Student: The target is the molybdopterin synthase sulfur carrier subunit from Candidatus Thorarchaeota: MTPNQEAVFVRFYKRDVWNVQNGARMKVTVKFYATLRDLTGKKVPIEVDLEEGATISKLLNVLYLDLAIKEAMVEDSQKVKPNITILRNGREIKFLDGTETVLSSGDEVSIFPLVAGG

The starting nanobody, numbered sequentially along its chain, is: QVQLQESGGGLVQAGGSLRLSCAASGGTDSISSMAWFRQAPGKAREFAAGIIKNNGITDYEDSVKGRFTISRDNAKNTMYLQMNSLKPEDTAVYYCAARVRISDRIPRDPSEYDYWGKGTQVTVSS

Here is the predicted structure of the unmutated complex.
Amino acid sequence: MTPNQEAVFVRFYKRDVWNVQNGARMKVTVKFYATLRDLTGKKVPIEVDLEEGATISKLLNVLYLDLAIKEAMVEDSQKVKPNITILRNGREIKFLDGTETVLSSGDEVSIFPLVAGG
Amino acid sequence: QVQLQESGGGLVQAGGSLRLSCAASGGTDSISSMAWFRQAPGKAREFAAGIIKNNGITDYEDSVKGRFTISRDNAKNTMYLQMNSLKPEDTAVYYCAARVRISDRIPRDPSEYDYWGKGTQVTVSS
Repeated sequence: MTPNQEAVFVRFYKRDVWNVQNGARMKVTVKFYATLRDLTGKKVPIEVDLEEGATISKLLNVLYLDLAIKEAMVEDSQKVKPNITILRNGREIKFLDGTETVLSSGDEVSIFPLVAGG
Repeated sequence: QVQLQESGGGLVQAGGSLRLSCAASGGTDSISSMAWFRQAPGKAREFAAGIIKNNGITDYEDSVKGRFTISRDNAKNTMYLQMNSLKPEDTAVYYCAARVRISDRIPRDPSEYDYWGKGTQVTVSS
């Protein structure tokens, strides 16, 4: 490896190591529907920044950094309200891996309220 | 269309204090985090301090830790930077920045921020 090639390699290596230390990031889009749009105040799709390989569970924890979202979605036991439905790319997560469903960059997560019969 | 306006800059002697304010207006509900950046003459704009809006988690550049305190008044949509024990090397234009993407991190790279104020000059004389 010539000195010039070594210098280029070292500069590239340091950049990659920095990125690994900060974690690779991805973006997913979250859409709230029906009454959740008003309750959360998120009337347009929002972007959420996550580490690569994040699950729905991690997405929810990051969303709860917004207090209005947390209050709209979570009951006293810190569990998602039973009348909340979550879709990944149009498919309900209960038909996937539930909250352990792994997300990919560009995924769309839709969150719906259902009116519970009691 | 978030708008950010800084105030509180000025001239101060070394060892003195200043408090910067950044008032946010417009679509402020979309803001997830805010930060102060500073740019000294001939240097790149660099991160000084940041805060996540709703949980108050903060981060500081090493050179300002213990001297600068970032805080936020959510009711007023205003971020503050209390700068104590000021040194001549703190002389810079200070910029308020806001990020709309929800994240559990405070990014230090200026390119991660969506809205910027016009800046306020802080000059620390020896």

How does it sit?

Tutor: All structures and binding changes here are computational predictions, not observations. In CDR3, I102 pairs its backbone with target strand residues E47 and D49. R101 forms a salt bridge with target E47, and D104 with target R25 and K58. In CDR2, N54 rests against target helix residue L65.

Student: S103 hydrogen-bonds to target D49. What does S103→L do?

Tutor: Predicted affinity decreases sharply, and no reliable pose emerges. Leucine lacks the hydroxyl that probably suits this acidic neighbor.

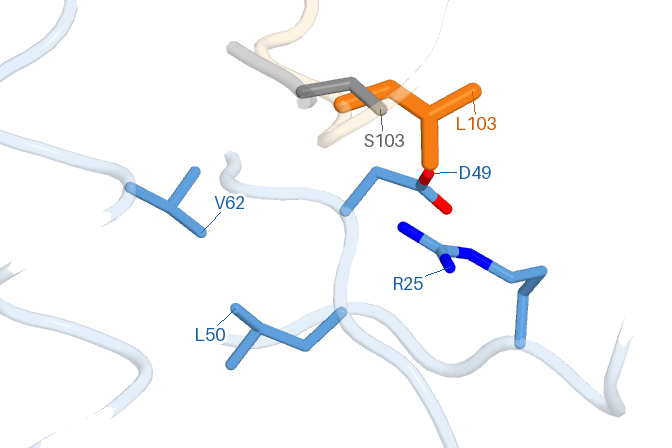
S103→L is overlaid on the earlier pose, with the old side chain gray, the new orange, and target R25 and D49 blue. Throughout, dashed lines are the polar contacts of just the one model drawn; only those that persist from model to model count as bonds in the text.

Student: And D104→N, at the aspartate bridging target R25 and K58?

Tutor: It is expected to hurt badly. The placement is uncertain, but asparagine is similar in size, which implicates the lost charge.

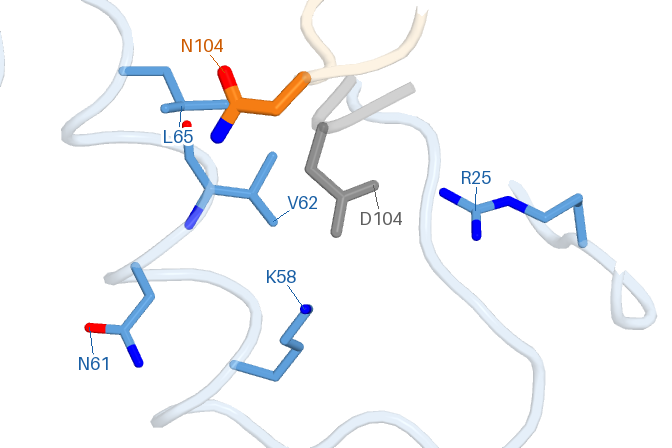
D104→N is overlaid near target R25 and K58.

Student: R105 lies against target R25. What about D104→E with R105→Y?

Tutor: The pair is predicted to diminish binding, with no dependable pose. Glutamate keeps the charge, so its extra length or the tyrosine may be responsible.

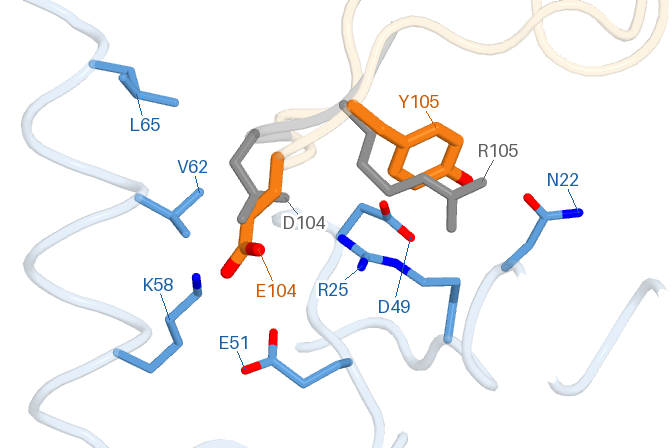
D104→E and R105→Y are overlaid near target R25, E51 and K58.

Student: At those same positions, D104→M with R105→K?

Tutor: Predicted affinity decreases steeply. The contacts are unresolved, though methionine cannot replace the aspartate's salt bridges.

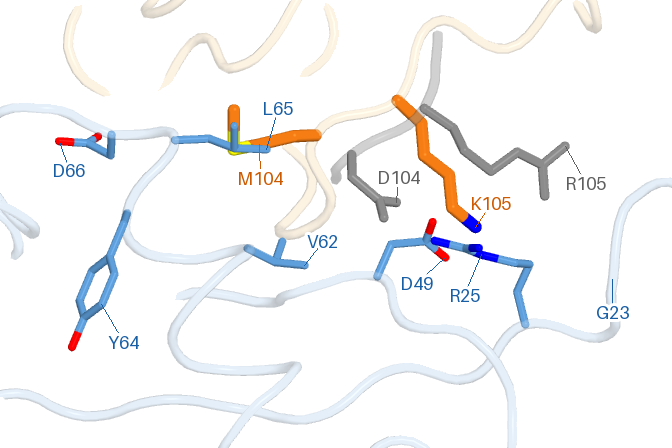
D104→M and R105→K are overlaid near target R25 and V62.

Student: N55 in CDR2 grazes target L65. How does N55→R fare with D104→G?

Tutor: This mutant is expected to hurt greatly and has no settled placement. Losing the acid may suffice, leaving arginine's effect unknown.

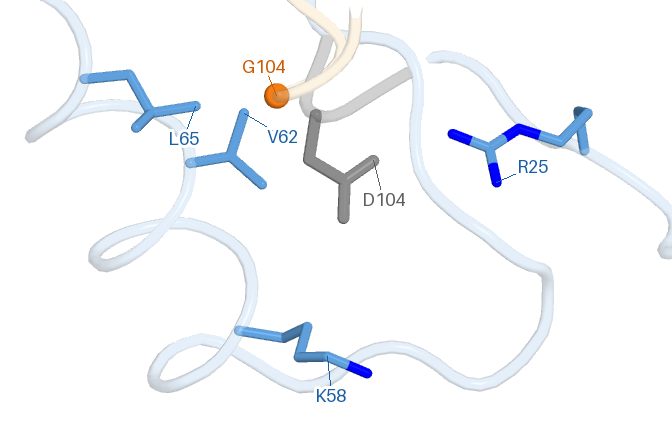
D104→G appears with target R25 and K58.

Student: D104 also touches target V62. What about D104→W?

Tutor: It is predicted to diminish binding severely. No clear pose results; a large ring apparently cannot compensate for the charge.

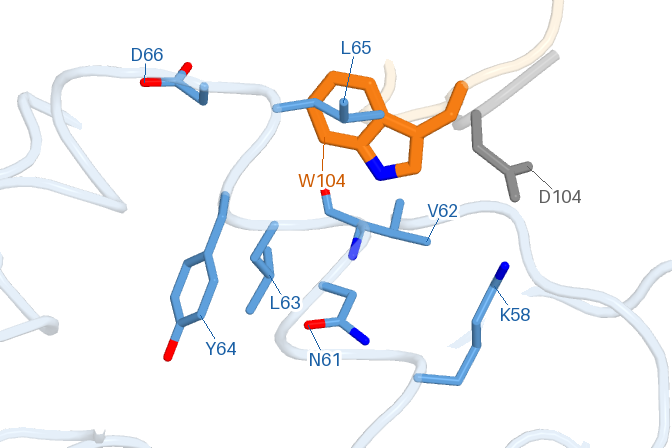
D104→W is overlaid near target K58, V62 and L65.

Student: And S103→T with D104→A, where the loop meets target D49, R25 and K58?

Tutor: Predicted affinity decreases greatly, without a trustworthy pose. Threonine retains a hydroxyl, so the missing carboxylate is the likelier cause.

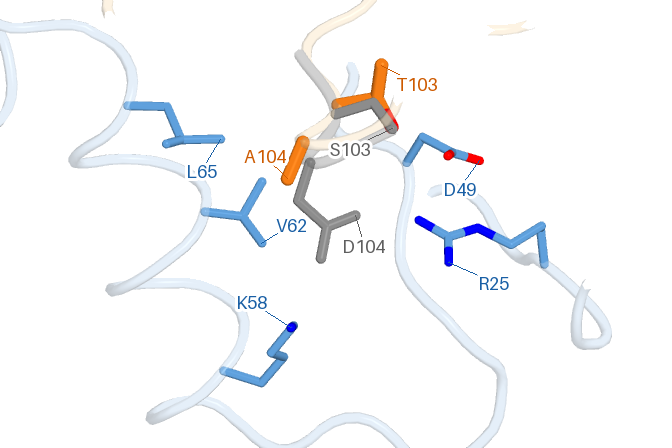
S103→T and D104→A are overlaid near target R25, D49 and K58.

Student: D29 in CDR1 only brushes target K42, as N55 does target L65. What about D29→F with N55→Y?

Tutor: Together they are expected to help, and this becomes the working design. The pose shifts, and F29 meets target T40 and G41. Y55 lies against target L65 and hydrogen-bonds to target K70 and the backbone of target Y64. Either ring could improve a loose contact.

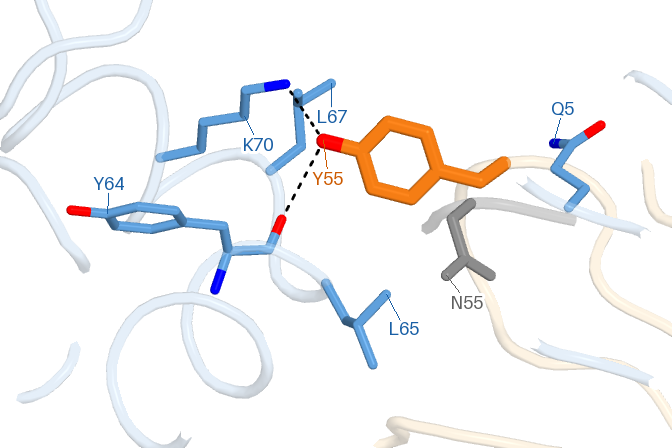
N55→Y appears near target Y64, L65 and K70, with the old binder overlaid on the new pose.

Student: N54 now touches target L67 and hydrogen-bonds to the backbone of target L65. What does N54→D do?

Tutor: Predicted affinity increases, so the working design takes it. The pose shifts again, moving the hydrogen bond to the backbone of target L67. A carboxylate accepts such bonds well, perhaps outweighing repulsion from nearby target D66.

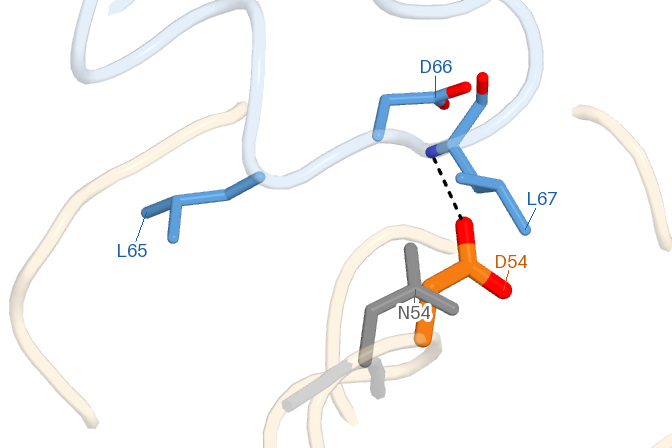
N54→D appears with target L65, D66 and L67.

Student: I102 pairs with the target strand and touches target V62. What if I102→V accompanies D104→N at the salt bridges?

Tutor: That is expected to hurt severely. V102 keeps the pairing and touches target V48 and V62, while N104 hydrogen-bonds to target D16 and R25. The salt bridges are gone, which probably explains the loss.

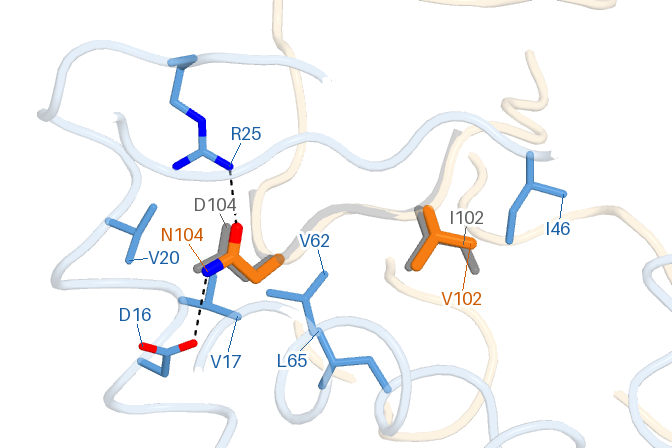
I102→V and D104→N appear near target D16, R25 and V62, with the old binder overlaid on the new pose.

Student: F29 now has a backbone hydrogen bond to target K42. How about F29→D with D104→G?

Tutor: The combination is predicted to diminish binding greatly. Its placement is unclear, but the result fits the other mutants lacking an acid at 104.

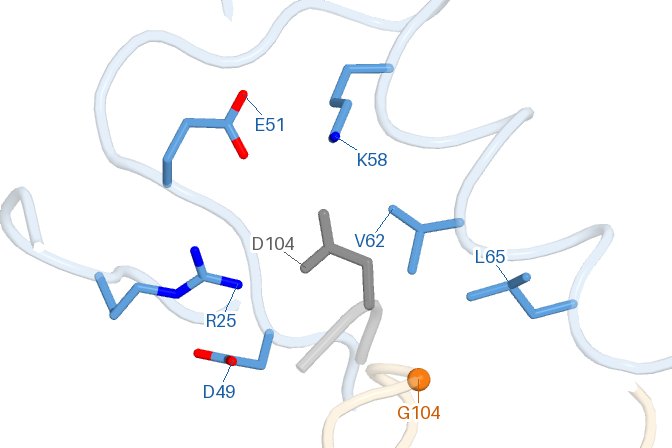
D104→G is overlaid near target R25, E51 and K58.

Student: Y55 contacts target Y64 and L65, and I57 skims that leucine. What about Y55→N with I57→V?

Tutor: Predicted affinity decreases sharply. N55 hardly reaches target L65, and V57 makes no lasting contact, suggesting that packing on this leucine matters.

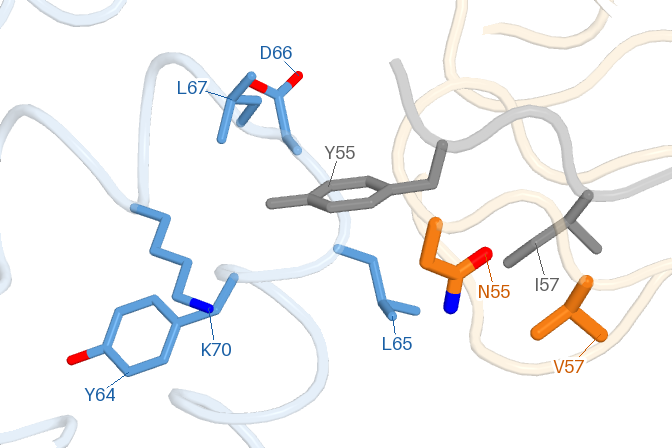
Y55→N and I57→V appear with target Y64, L65 and L67.

Student: And D54→E with Y55→D, where CDR2 holds target L67 and L65?

Tutor: They are expected to hurt. E54 still touches target L67 but loses the hydrogen bond, and D55 scarcely meets target L65. Either loss could contribute.

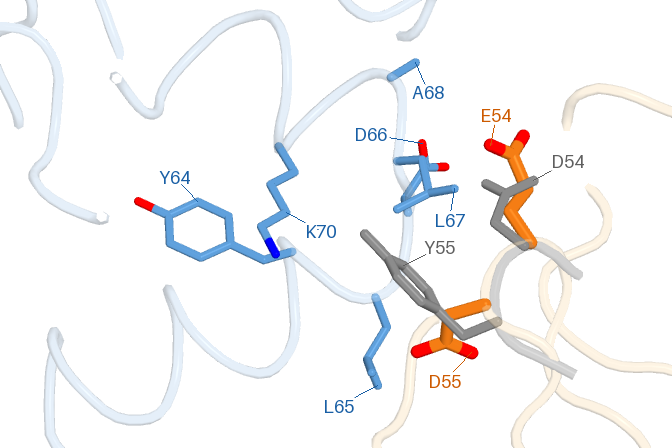
D54→E and Y55→D appear with target L65, D66 and L67.

Student: R108 in CDR3 has no stable target contact. What about R108→Y with Y55→I, replacing the ring on target L65?

Tutor: This mutant is predicted to boost binding and becomes the working design. I55 gives up tyrosine's hydrogen bond but nestles against target L65 and L67, while Y108 reaches target Q21. Isoleucine plausibly suits those leucines, though either substitution could supply the gain.

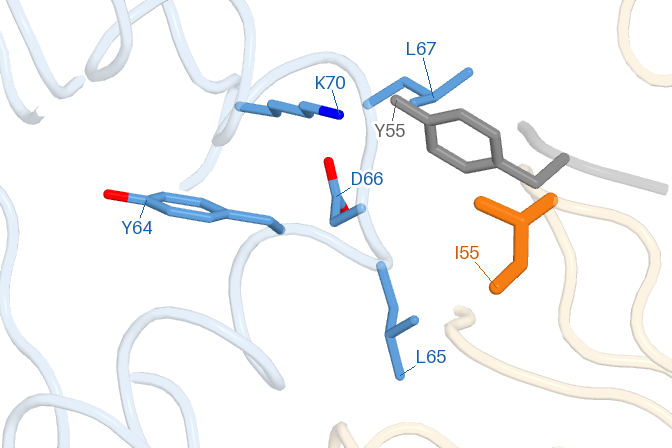
Y55→I appears with target Y64, L65 and L67.

Student: R101 lies across target K27, E47, V48 and D49. What happens with R101→P and D104→S?

Tutor: Predicted affinity decreases drastically, with no convincing pose. Both salt-bridging side chains disappear, and proline may also distort the loop.

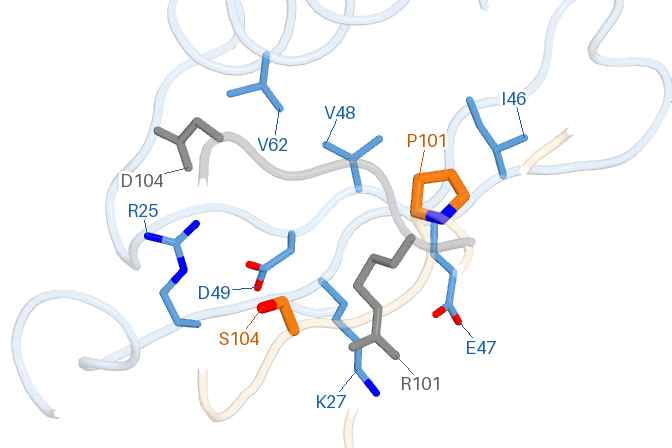
R101→P and D104→S are overlaid near target R25, E47 and D49.

Student: How do F29→D and D104→G fare in this working design, where the old residues still contact target K42, R25 and K58?

Tutor: Again they are expected to hurt badly. No pose is reliable, so the substitutions at 55 and 108 apparently cannot offset the loss.

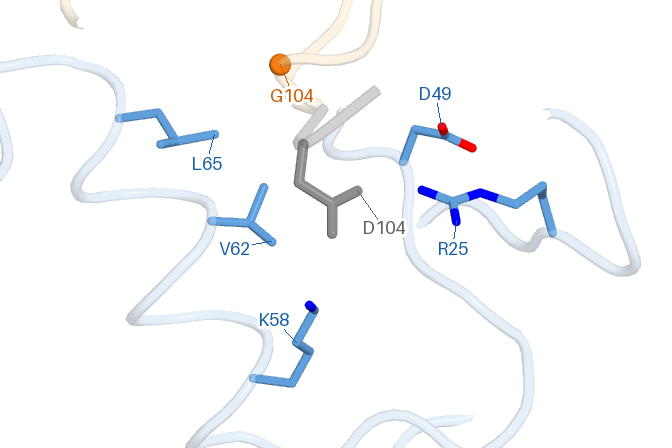
D104→G is overlaid near target R25, K58 and V62.

Student: What about F29→R beside target K42, with R101→G at the bridge to target E47?

Tutor: They are predicted to diminish binding. R29 keeps the backbone bond, but G101 only grazes target E47, and CDR2 loses some packing on the target leucines. A new salt bridge from binder R99 to target D49 may cushion the damage.

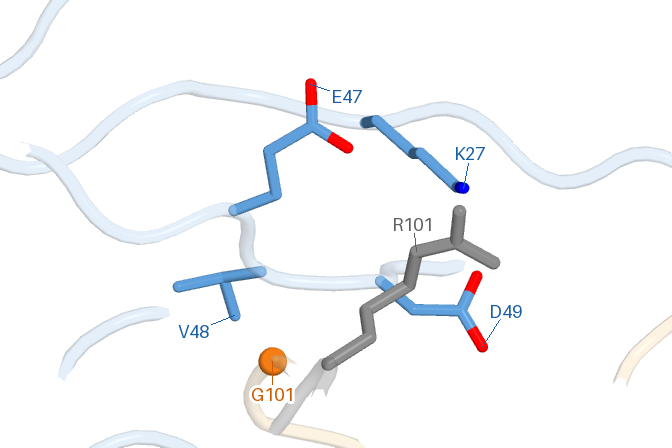
R101→G appears with target K27, E47, V48 and D49.

Student: And F29→D alone, at that backbone contact with target K42?

Tutor: Predicted affinity is essentially unchanged, and the working design keeps F29. The bond survives, although I55 loses contact with target L67. The ring seems dispensable here, pointing to D104→G as the harmful member of their pair.

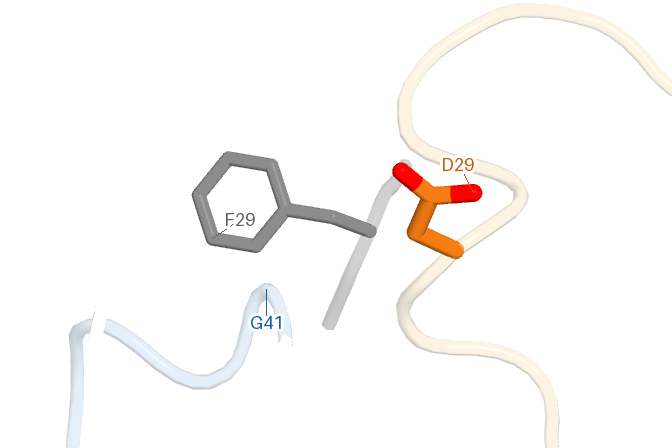
F29→D appears with target G41.

Student: Which design comes out best?

Tutor: The one carrying D29→F, N54→D, N55→I and R108→Y, whose predicted affinity increases greatly over the start: QVQLQESGGGLVQAGGSLRLSCAASGGTFSISSMAWFRQAPGKAREFAAGIIKDIGITDYEDSVKGRFTISRDNAKNTMYLQMNSLKPEDTAVYYCAARVRISDRIPYDPSEYDYWGKGTQVTVSS

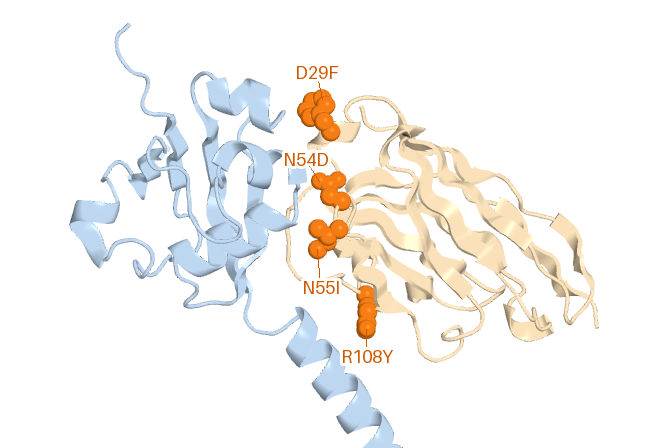
The final complex shows the target in pale blue and the binder in pale orange, with substituted side chains as orange spheres.

Student: So what does this target want from a binder?

Tutor: The predictions favor a CDR3 that pairs with the target strand through I102 and places aspartate at 104, between target R25 and K58. Alongside, they favor a small hydroxyl side chain at 103 for target D49 and, less certainly, arginine at 101 for target E47.

In CDR2, they favor aspartate at 54 for the target backbone, and isoleucine or tyrosine at 55 to cover target L65. Tyrosine at 108 may add useful packing on target Q21, though the evidence at 55 and 108 comes only from paired substitutions. Position 29 looks tolerant.

They argue against leucine at 103, probably against short polar side chains at 55, and above all against removing the negative charge at 104.